A binder for the HYR domain of human SRPX2 (sushi repeat-containing protein) has to fit a chemically mixed surface, where charged side chains, hydrophobic ones and exposed backbone lie close together on strands and loops. The candidate is a three-helix minibinder of 92 residues. All structures here, and all verdicts on whether a swap helps or hurts binding, are computed rather than measured.

Target sequence: VDIDPPKIRCPHSREKMAEPEKLTARVYWDPPLVKDSADGTITRVTLRGPEPGSHFPEGEHVIRYTAYDRAYNRASCKFIVKVQV

Starting binder: SYRNKFYLRFYKRQKARLDALTKQVDAIDDNTSIDDAIVIVEEIRDLILNVKNQLPDVASPKIKKLMQKLIKDAEKLLKRAEKLLAKLKAAQ

In silico complex, binder last:
């Protein structure tokens, strides 16, 4: 029986200034690569927060990814997108 | 300017990150796990993406040139890391 959760590693938190004369910034990252350490199969990866390439208003925004394997073990990670004006 | 100070701090942070990643790539040997090498490759790719995403917003030609050099150096390091990873995978 697989009791090891999947392994997931988030991108580093990142900062960006709002674009000149704008209140938002467009922020990109690569979605995390997910590895299951035991039986190998990832069944689902979910994102809580805006998608990569979204326009973010000023402030700190938490991005959370959660991965599930076939045995419904899960792991999550988070990072922050910060936009300054 | 305030924007230029932000981008210069960003550059310095990413330069330090690249220097640390260079040491990690230099330490890759036959005993390095494939998973650890993958992490190093992914970290370099993230650094490149992060700097490239900032570059269009930088007005200062001096800072833009610094960031362009940083990208070029990081891409060279990425190629080294990818070759080492491929060697480790081939030895499995």
């Amino acid at each position: 029986v697989d009791i090891d959760p999947p392994k997931i590693r988030c991108p580093h938190s990142r900062e960006k200034m709002a674009e000149p004369e704008k209140l938002t910034a467009r922020v990109y990252w690569d979605p995390p690569l997910v590895k299951d350490s035991a039986d190998g199969t990832i069944t689902r990866v979910t994102l809580r927060g805006p998608e990569p390439g979204s326009h973010f208003p000023e402030g700190e925004h938490v991005i959370r990814y959660t991965a599930y394997d076939r045995a419904y073990n899960r792991a999550s990670c988070k990072f922050i997108v910060k936009v300054q004006v | 300017s305030y924007r230029n100070k932000f981008y210069l701090r960003f550059y310095k942070r990413q330069k330090a990150r690249l220097d640390a990643l260079t040491k990690q790539v230099d330490a890759i040997d036959d005993n390095t796990s494939i998973d650890d090498a993958i992490v190093i490759v992914e970290e370099i790719r993230d650094l490149i993406l992060n700097v490239k995403n900032q570059l269009p917003d930088v007005a200062s030609p001096k800072i833009k040139k610094l960031m362009q050099k940083l990208i070029k150096d990081a891409e060279k390091l990425l190629k080294r890391a990818e070759k080492l990873l491929a060697k480790l995978k081939a030895a499995q």

Each mutant is made from and compared with the baseline, the best design so far. Residues belong to the binder unless marked as the target's.

## Mutant 1

This mutant has arginine in place of Tyr2, glutamate in place of Arg13, glutamine in place of Asn53 and asparagine in place of Gln54; predicted binding improves. On helix 2, the longer Gln53 adds packing against target Lys16 and a hydrogen bond to the backbone of target Tyr28, while Asn54 loses the bond to target Glu15. On helix 1, Arg2 leaves target Met17 for the backbone of target Val85. No swap can be credited alone, and all four carry forward.

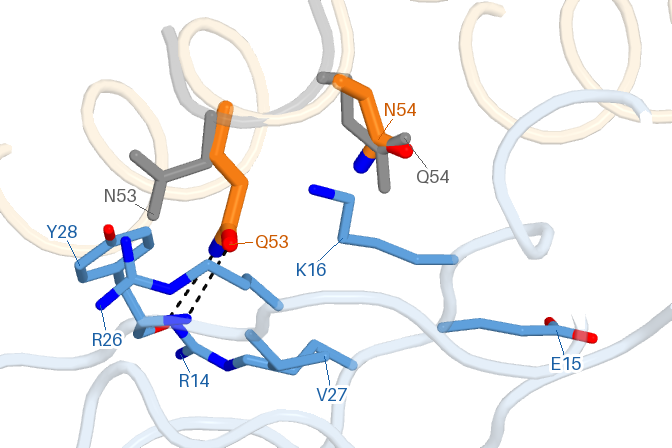
Glutamine in place of Asn53 and asparagine in place of Gln54 (old gray, new orange), with target Glu15, Lys16 and Tyr28 (blue). These views use one predicted model apiece and draw its polar contacts as dashes; the description keeps to bonds found in a majority of the models.

## Mutant 2

Methionine in place of Tyr7, glutamate in place of Asp35 and valine in place of Leu49 are expected to leave binding about as is. The shorter Val49 only grazes target Tyr28 and Trp29, and Glu35 loses the salt bridge to target Lys35. The contacts do not explain why these losses cost so little. The baseline stays.

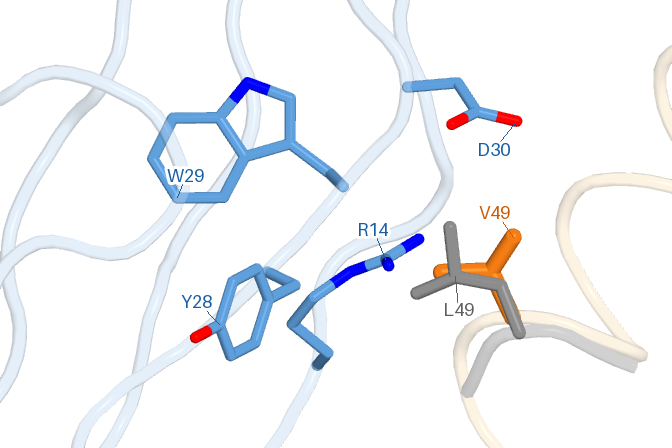
Valine in place of Leu49, with target Tyr28 and Trp29.

## Mutant 3

With isoleucine in place of Phe6, histidine in place of Arg9 and phenylalanine in place of Gln53, binding is expected to fall sharply. No reliable complex emerges. In the baseline, Phe6 lies across target Glu15, Lys16, Met17 and Gln84, Arg9 pairs with target Glu15, and Gln53 bonds to the target backbone. Disturbing any of these could be responsible, and the swaps are dropped.

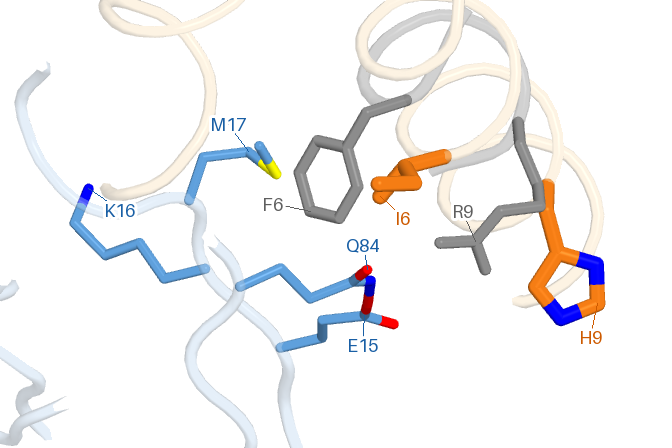
Isoleucine in place of Phe6 and histidine in place of Arg9, with target Glu15 and Met17.

## Mutant 4

The mutant with lysine in place of Thr22, glutamine in place of Leu49, threonine in place of Ala59 and glutamate in place of Asp73 is a weaker predicted binder. Only position 49 touches the target: glutamine gains hydrogen bonds to target Arg14 and Asp30 but loses packing against target Tyr28. The new bonds may not repay the lost hydrophobic contact. Nothing is kept.

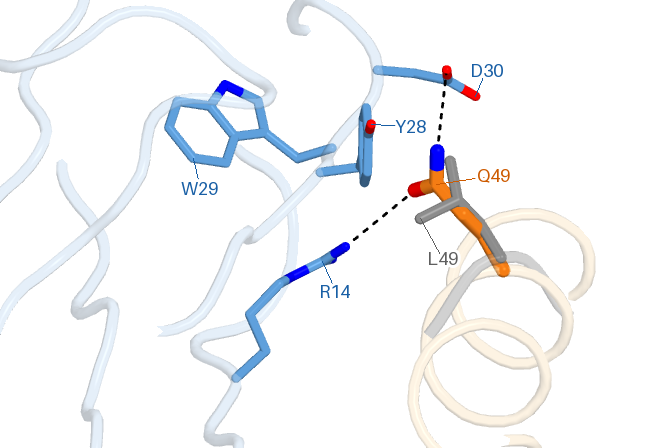
Glutamine in place of Leu49, with target Arg14, Tyr28 and Asp30.

## Mutant 5

Given valine in place of Phe6, tryptophan in place of Glu43 and lysines in place of Leu49 and Asn50, the binder is predicted to fall far short of the baseline. Its placement is uncertain. The swaps remove Phe6's ring and a salt bridge to target Arg9, and add positive charge where target Arg14 might repel it. All are discarded.

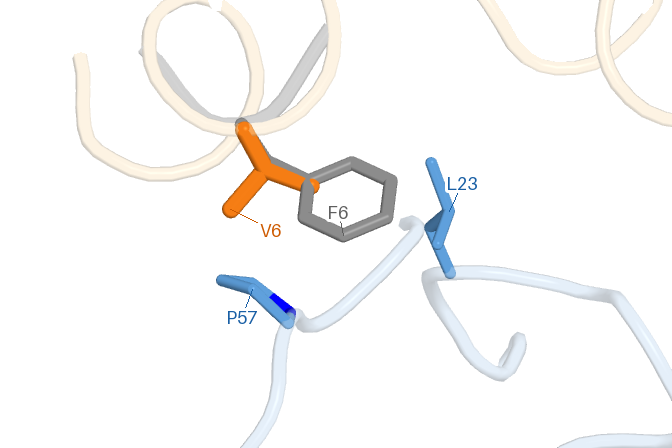
Valine in place of Phe6, with the old binder laid onto the new pose near target Leu23 and Pro57.

## Mutant 6

Here tyrosines stand in place of Arg3, Asn50 and Asn54, and aspartate in place of Val39; modelled binding deteriorates greatly. The binder docks differently: Arg3 touches target Met17, Ala18 and Pro20, whereas Tyr3 sits by target Lys35, Asp39 and Thr41. The shift obscures the effect of each swap, and the baseline stands.

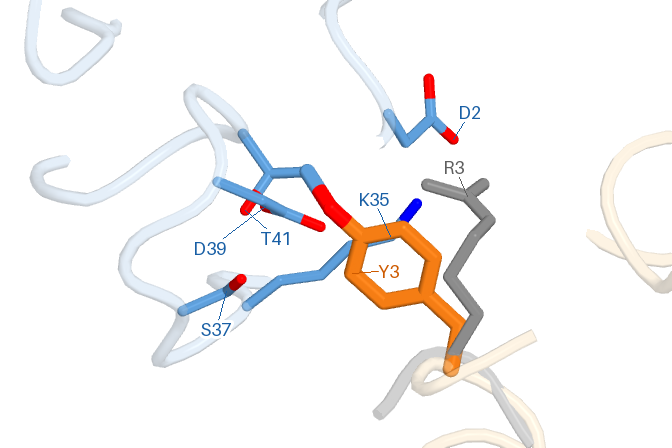
Tyrosine in place of Arg3, with the old binder laid onto the new pose near target Lys35, Asp39 and Thr41.

## Mutant 7

Phenylalanine in place of Asn50, aspartate in place of Gln53 and arginine in place of Ala91 are expected to weaken binding greatly. Phe50 rests on target Arg14, Asp53 pairs with target Lys16, and Arg91 makes no lasting contact. Elsewhere, salt bridges from Arg9 to target Glu15 and from Glu43 to target Arg9 disappear, perhaps outweighing the local gains. The mutant is set aside.

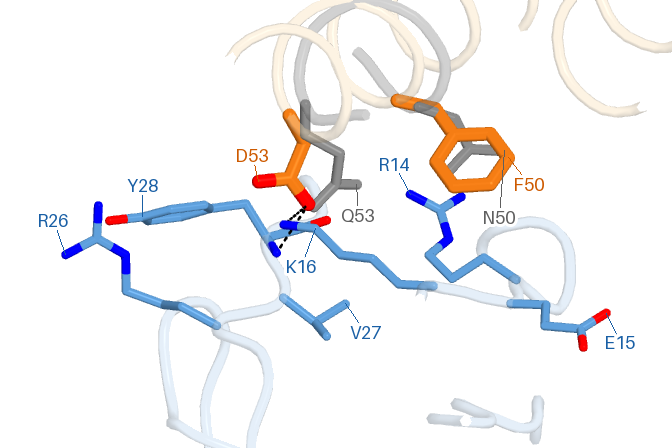
Aspartate in place of Gln53 and phenylalanine in place of Asn50, with target Arg14, Lys16 and Tyr28.

## Mutant 8

With tryptophan in place of Arg2, leucine in place of Arg17 and methionine in place of Ile38, binding is expected to stay roughly level. Leu17 still lies against target His12, and position 38 still only brushes target Leu33. Trp2 gives up the bond to target Val85, which therefore seems dispensable. The baseline is unchanged.

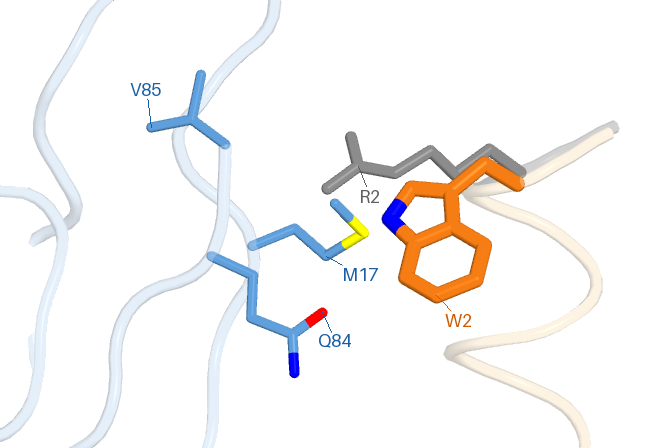
Tryptophan in place of Arg2, with target Met17, Gln84 and Val85.

## Mutant 9

Asparagine in place of Arg9 and glutamine in place of Leu49 make a weaker predicted binder. Asn9 loses the salt bridge to target Glu15, and Gln49 again trades packing against target Tyr28 for hydrogen bonds. The repeat casts suspicion on Gln49 without isolating it. Neither swap is kept.

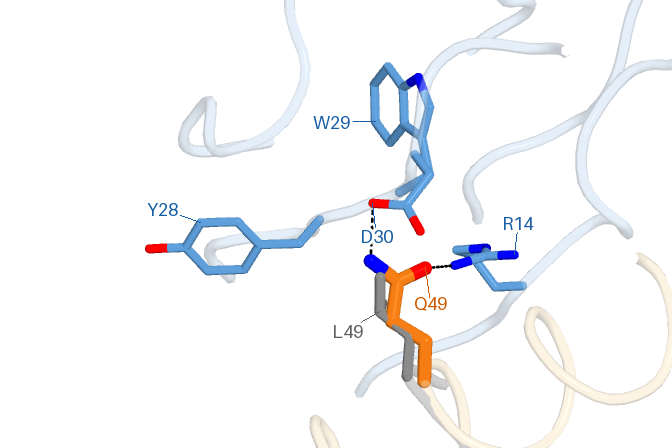
Glutamine in place of Leu49, with target Arg14, Tyr28 and Trp29.

## Mutant 10

Given glutamate in place of Ile38 and aspartate in place of Glu43, the binder is predicted to outbind the baseline slightly. Glu38 turns a marginal contact into a salt bridge with target Lys35. Asp43 keeps the bridge to target Arg9 but loses the hydrogen bond to target His12. Better charge pairing may explain the gain, and both swaps carry forward.

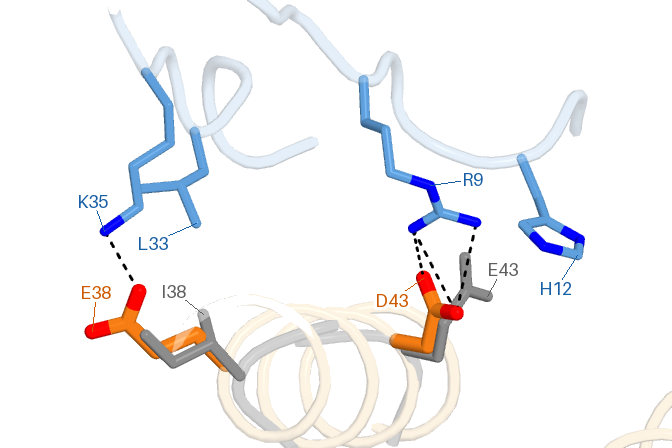
Aspartate in place of Glu43 and glutamate in place of Ile38, with target Arg9 and Lys35.

## Mutant 11

This mutant has methionine in place of Phe6 and phenylalanine in place of Asp57; predicted binding is essentially unchanged. Flexible, hydrophobic Met6 covers the ring's former partners except target Gln84. Phe57 adds packing against target Lys16, Glu19 and Pro20, while Gln53 loses hold of target Lys16. Gains and losses may cancel, and the baseline stays.

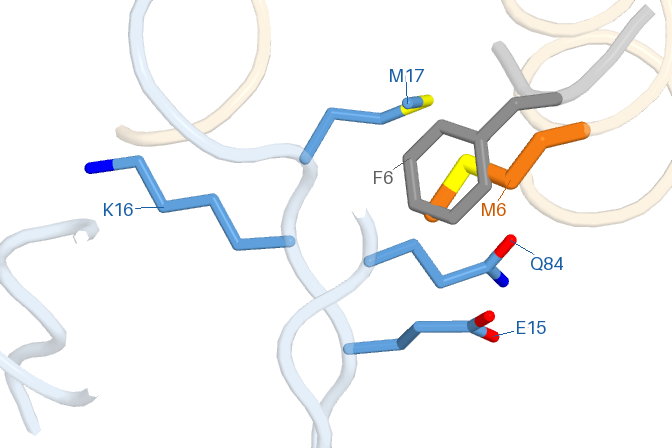
Methionine in place of Phe6, with target Glu15, Lys16, Met17 and Gln84.

## Mutant 12

Valine in place of Arg3, isoleucine in place of Glu42, alanine in place of Asn50 and tyrosine in place of Gln53 are expected to weaken binding severely. Val3 and Tyr53 lose hydrogen bonds to the backbone of target Ala18 and Tyr28, respectively, and Ile42 loses contact with target Leu33. These losses plausibly add up. None of the swaps is retained.

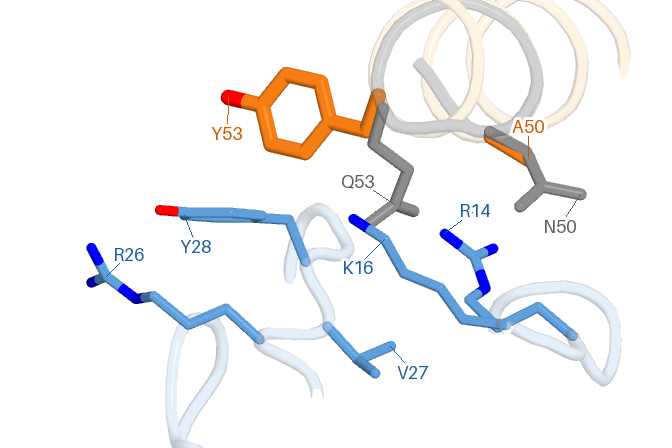
Tyrosine in place of Gln53 and alanine in place of Asn50, with target Arg14, Lys16 and Tyr28.

## Mutant 13

With tyrosine in place of Arg2, aspartate in place of Val39 and asparagine in place of Gln53, binding is expected to rise slightly. Asp39 forms salt bridges with target Arg9 and Lys35, which it does not make in the shifted pose of mutant 6. These may offset Asn53's lost bond to the backbone of target Tyr28. Tyr2 rests on target Met17, and all three swaps join the baseline.

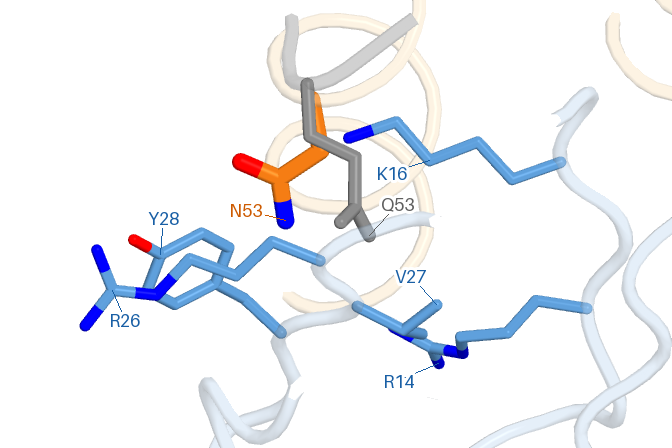
Asparagine in place of Gln53, with target Lys16 and Tyr28.

## Mutant 14

Isoleucine in place of Tyr7 and tryptophans in place of Glu38 and Asp57 make a far weaker predicted binder. Ile7 keeps contact with target Met17. The tryptophans lean on target Leu33 and Glu19 but forfeit salt bridges to target Lys35 and Lys16, suggesting that their bulk is a poor substitute for charge. The baseline stands.

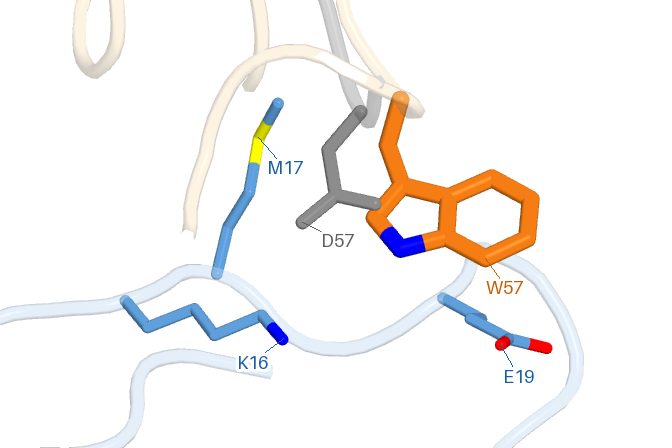
Tryptophan in place of Asp57, with target Lys16 and Glu19.

## Mutant 15

Given tyrosine in place of Arg17 and lysine in place of Arg45, the binder is predicted to underperform the baseline. Tyr17 adds a hydrogen bond to target His12, and position 45 stays off the interface. The cost may be indirect, since Tyr2, Glu38 and Glu42 lose contacts with target Met17, Lys35 and Leu33, respectively. Both swaps are dropped.

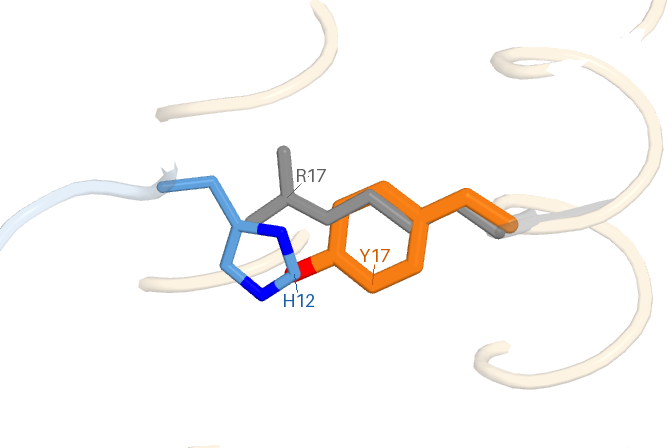
Tyrosine in place of Arg17, with target His12.

## Mutant 16

Here phenylalanine stands in place of Glu42, glutamine in place of Asn53 and valine in place of Ala59; predicted binding improves. Glu42 touches only target Leu33, whereas Phe42 also covers target Arg9, Cys10, Pro11 and Pro32, a largely nonpolar patch that should suit a ring. Gln53 regains the bond to the backbone of target Tyr28, and Val59, in a loop, makes no lasting contact. Their contributions cannot be separated, and all three are kept.

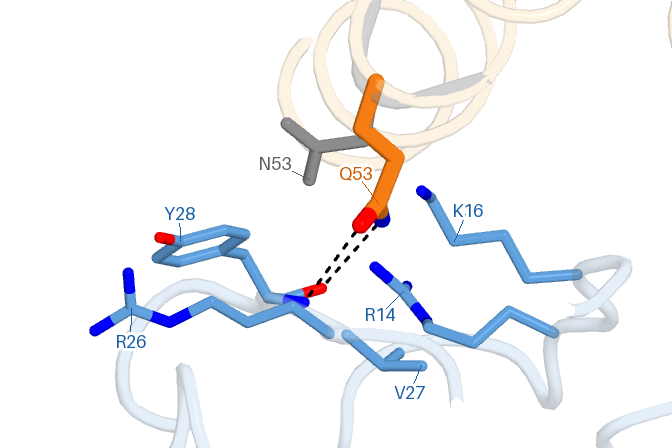
Glutamine in place of Asn53, with target Lys16 and Tyr28.

## What the target wants

Mutant 16 is the best design overall, predicted to bind far better than the start.

Final sequence: SYRNKFYLRFYKEQKARLDALTKQVDAIDDNTSIDDAEDIVFDIRDLILNVKQNLPDVVSPKIKKLMQKLIKDAEKLLKRAEKLLAKLKAAQ

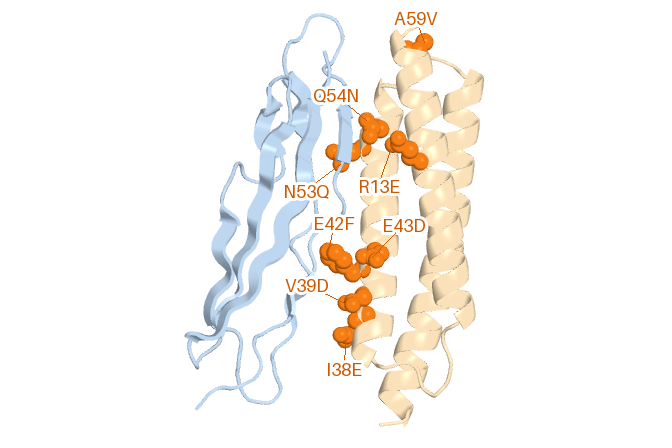
The final complex, target pale blue and binder pale orange, with side chains that differ from the start as orange spheres.

Because the swaps come in groups, preferences at single positions are inferences. On helix 2, the predictions favor acids at 35, 39, 43, 46 and 57, facing the target's Lys7, Arg9, Arg14, Lys16 and Lys35. Between the acids they favor phenylalanine at 42 against the target's prolines, a hydrophobic residue at 49 beside target Tyr28 and Trp29, and an amide at 53, where glutamine reaches the backbone of target Tyr28. On helix 1, they favor phenylalanine or methionine at 6 over target Glu15 to Met17, arginine at 3 for the backbone of target Ala18, and arginine at 9 for target Glu15.

The predictions disfavor mutants with β-branched residues at 6, polar residues at 49, replacements for Asn50, aromatics or aspartate at 53, or tryptophans in place of salt-bridging acids.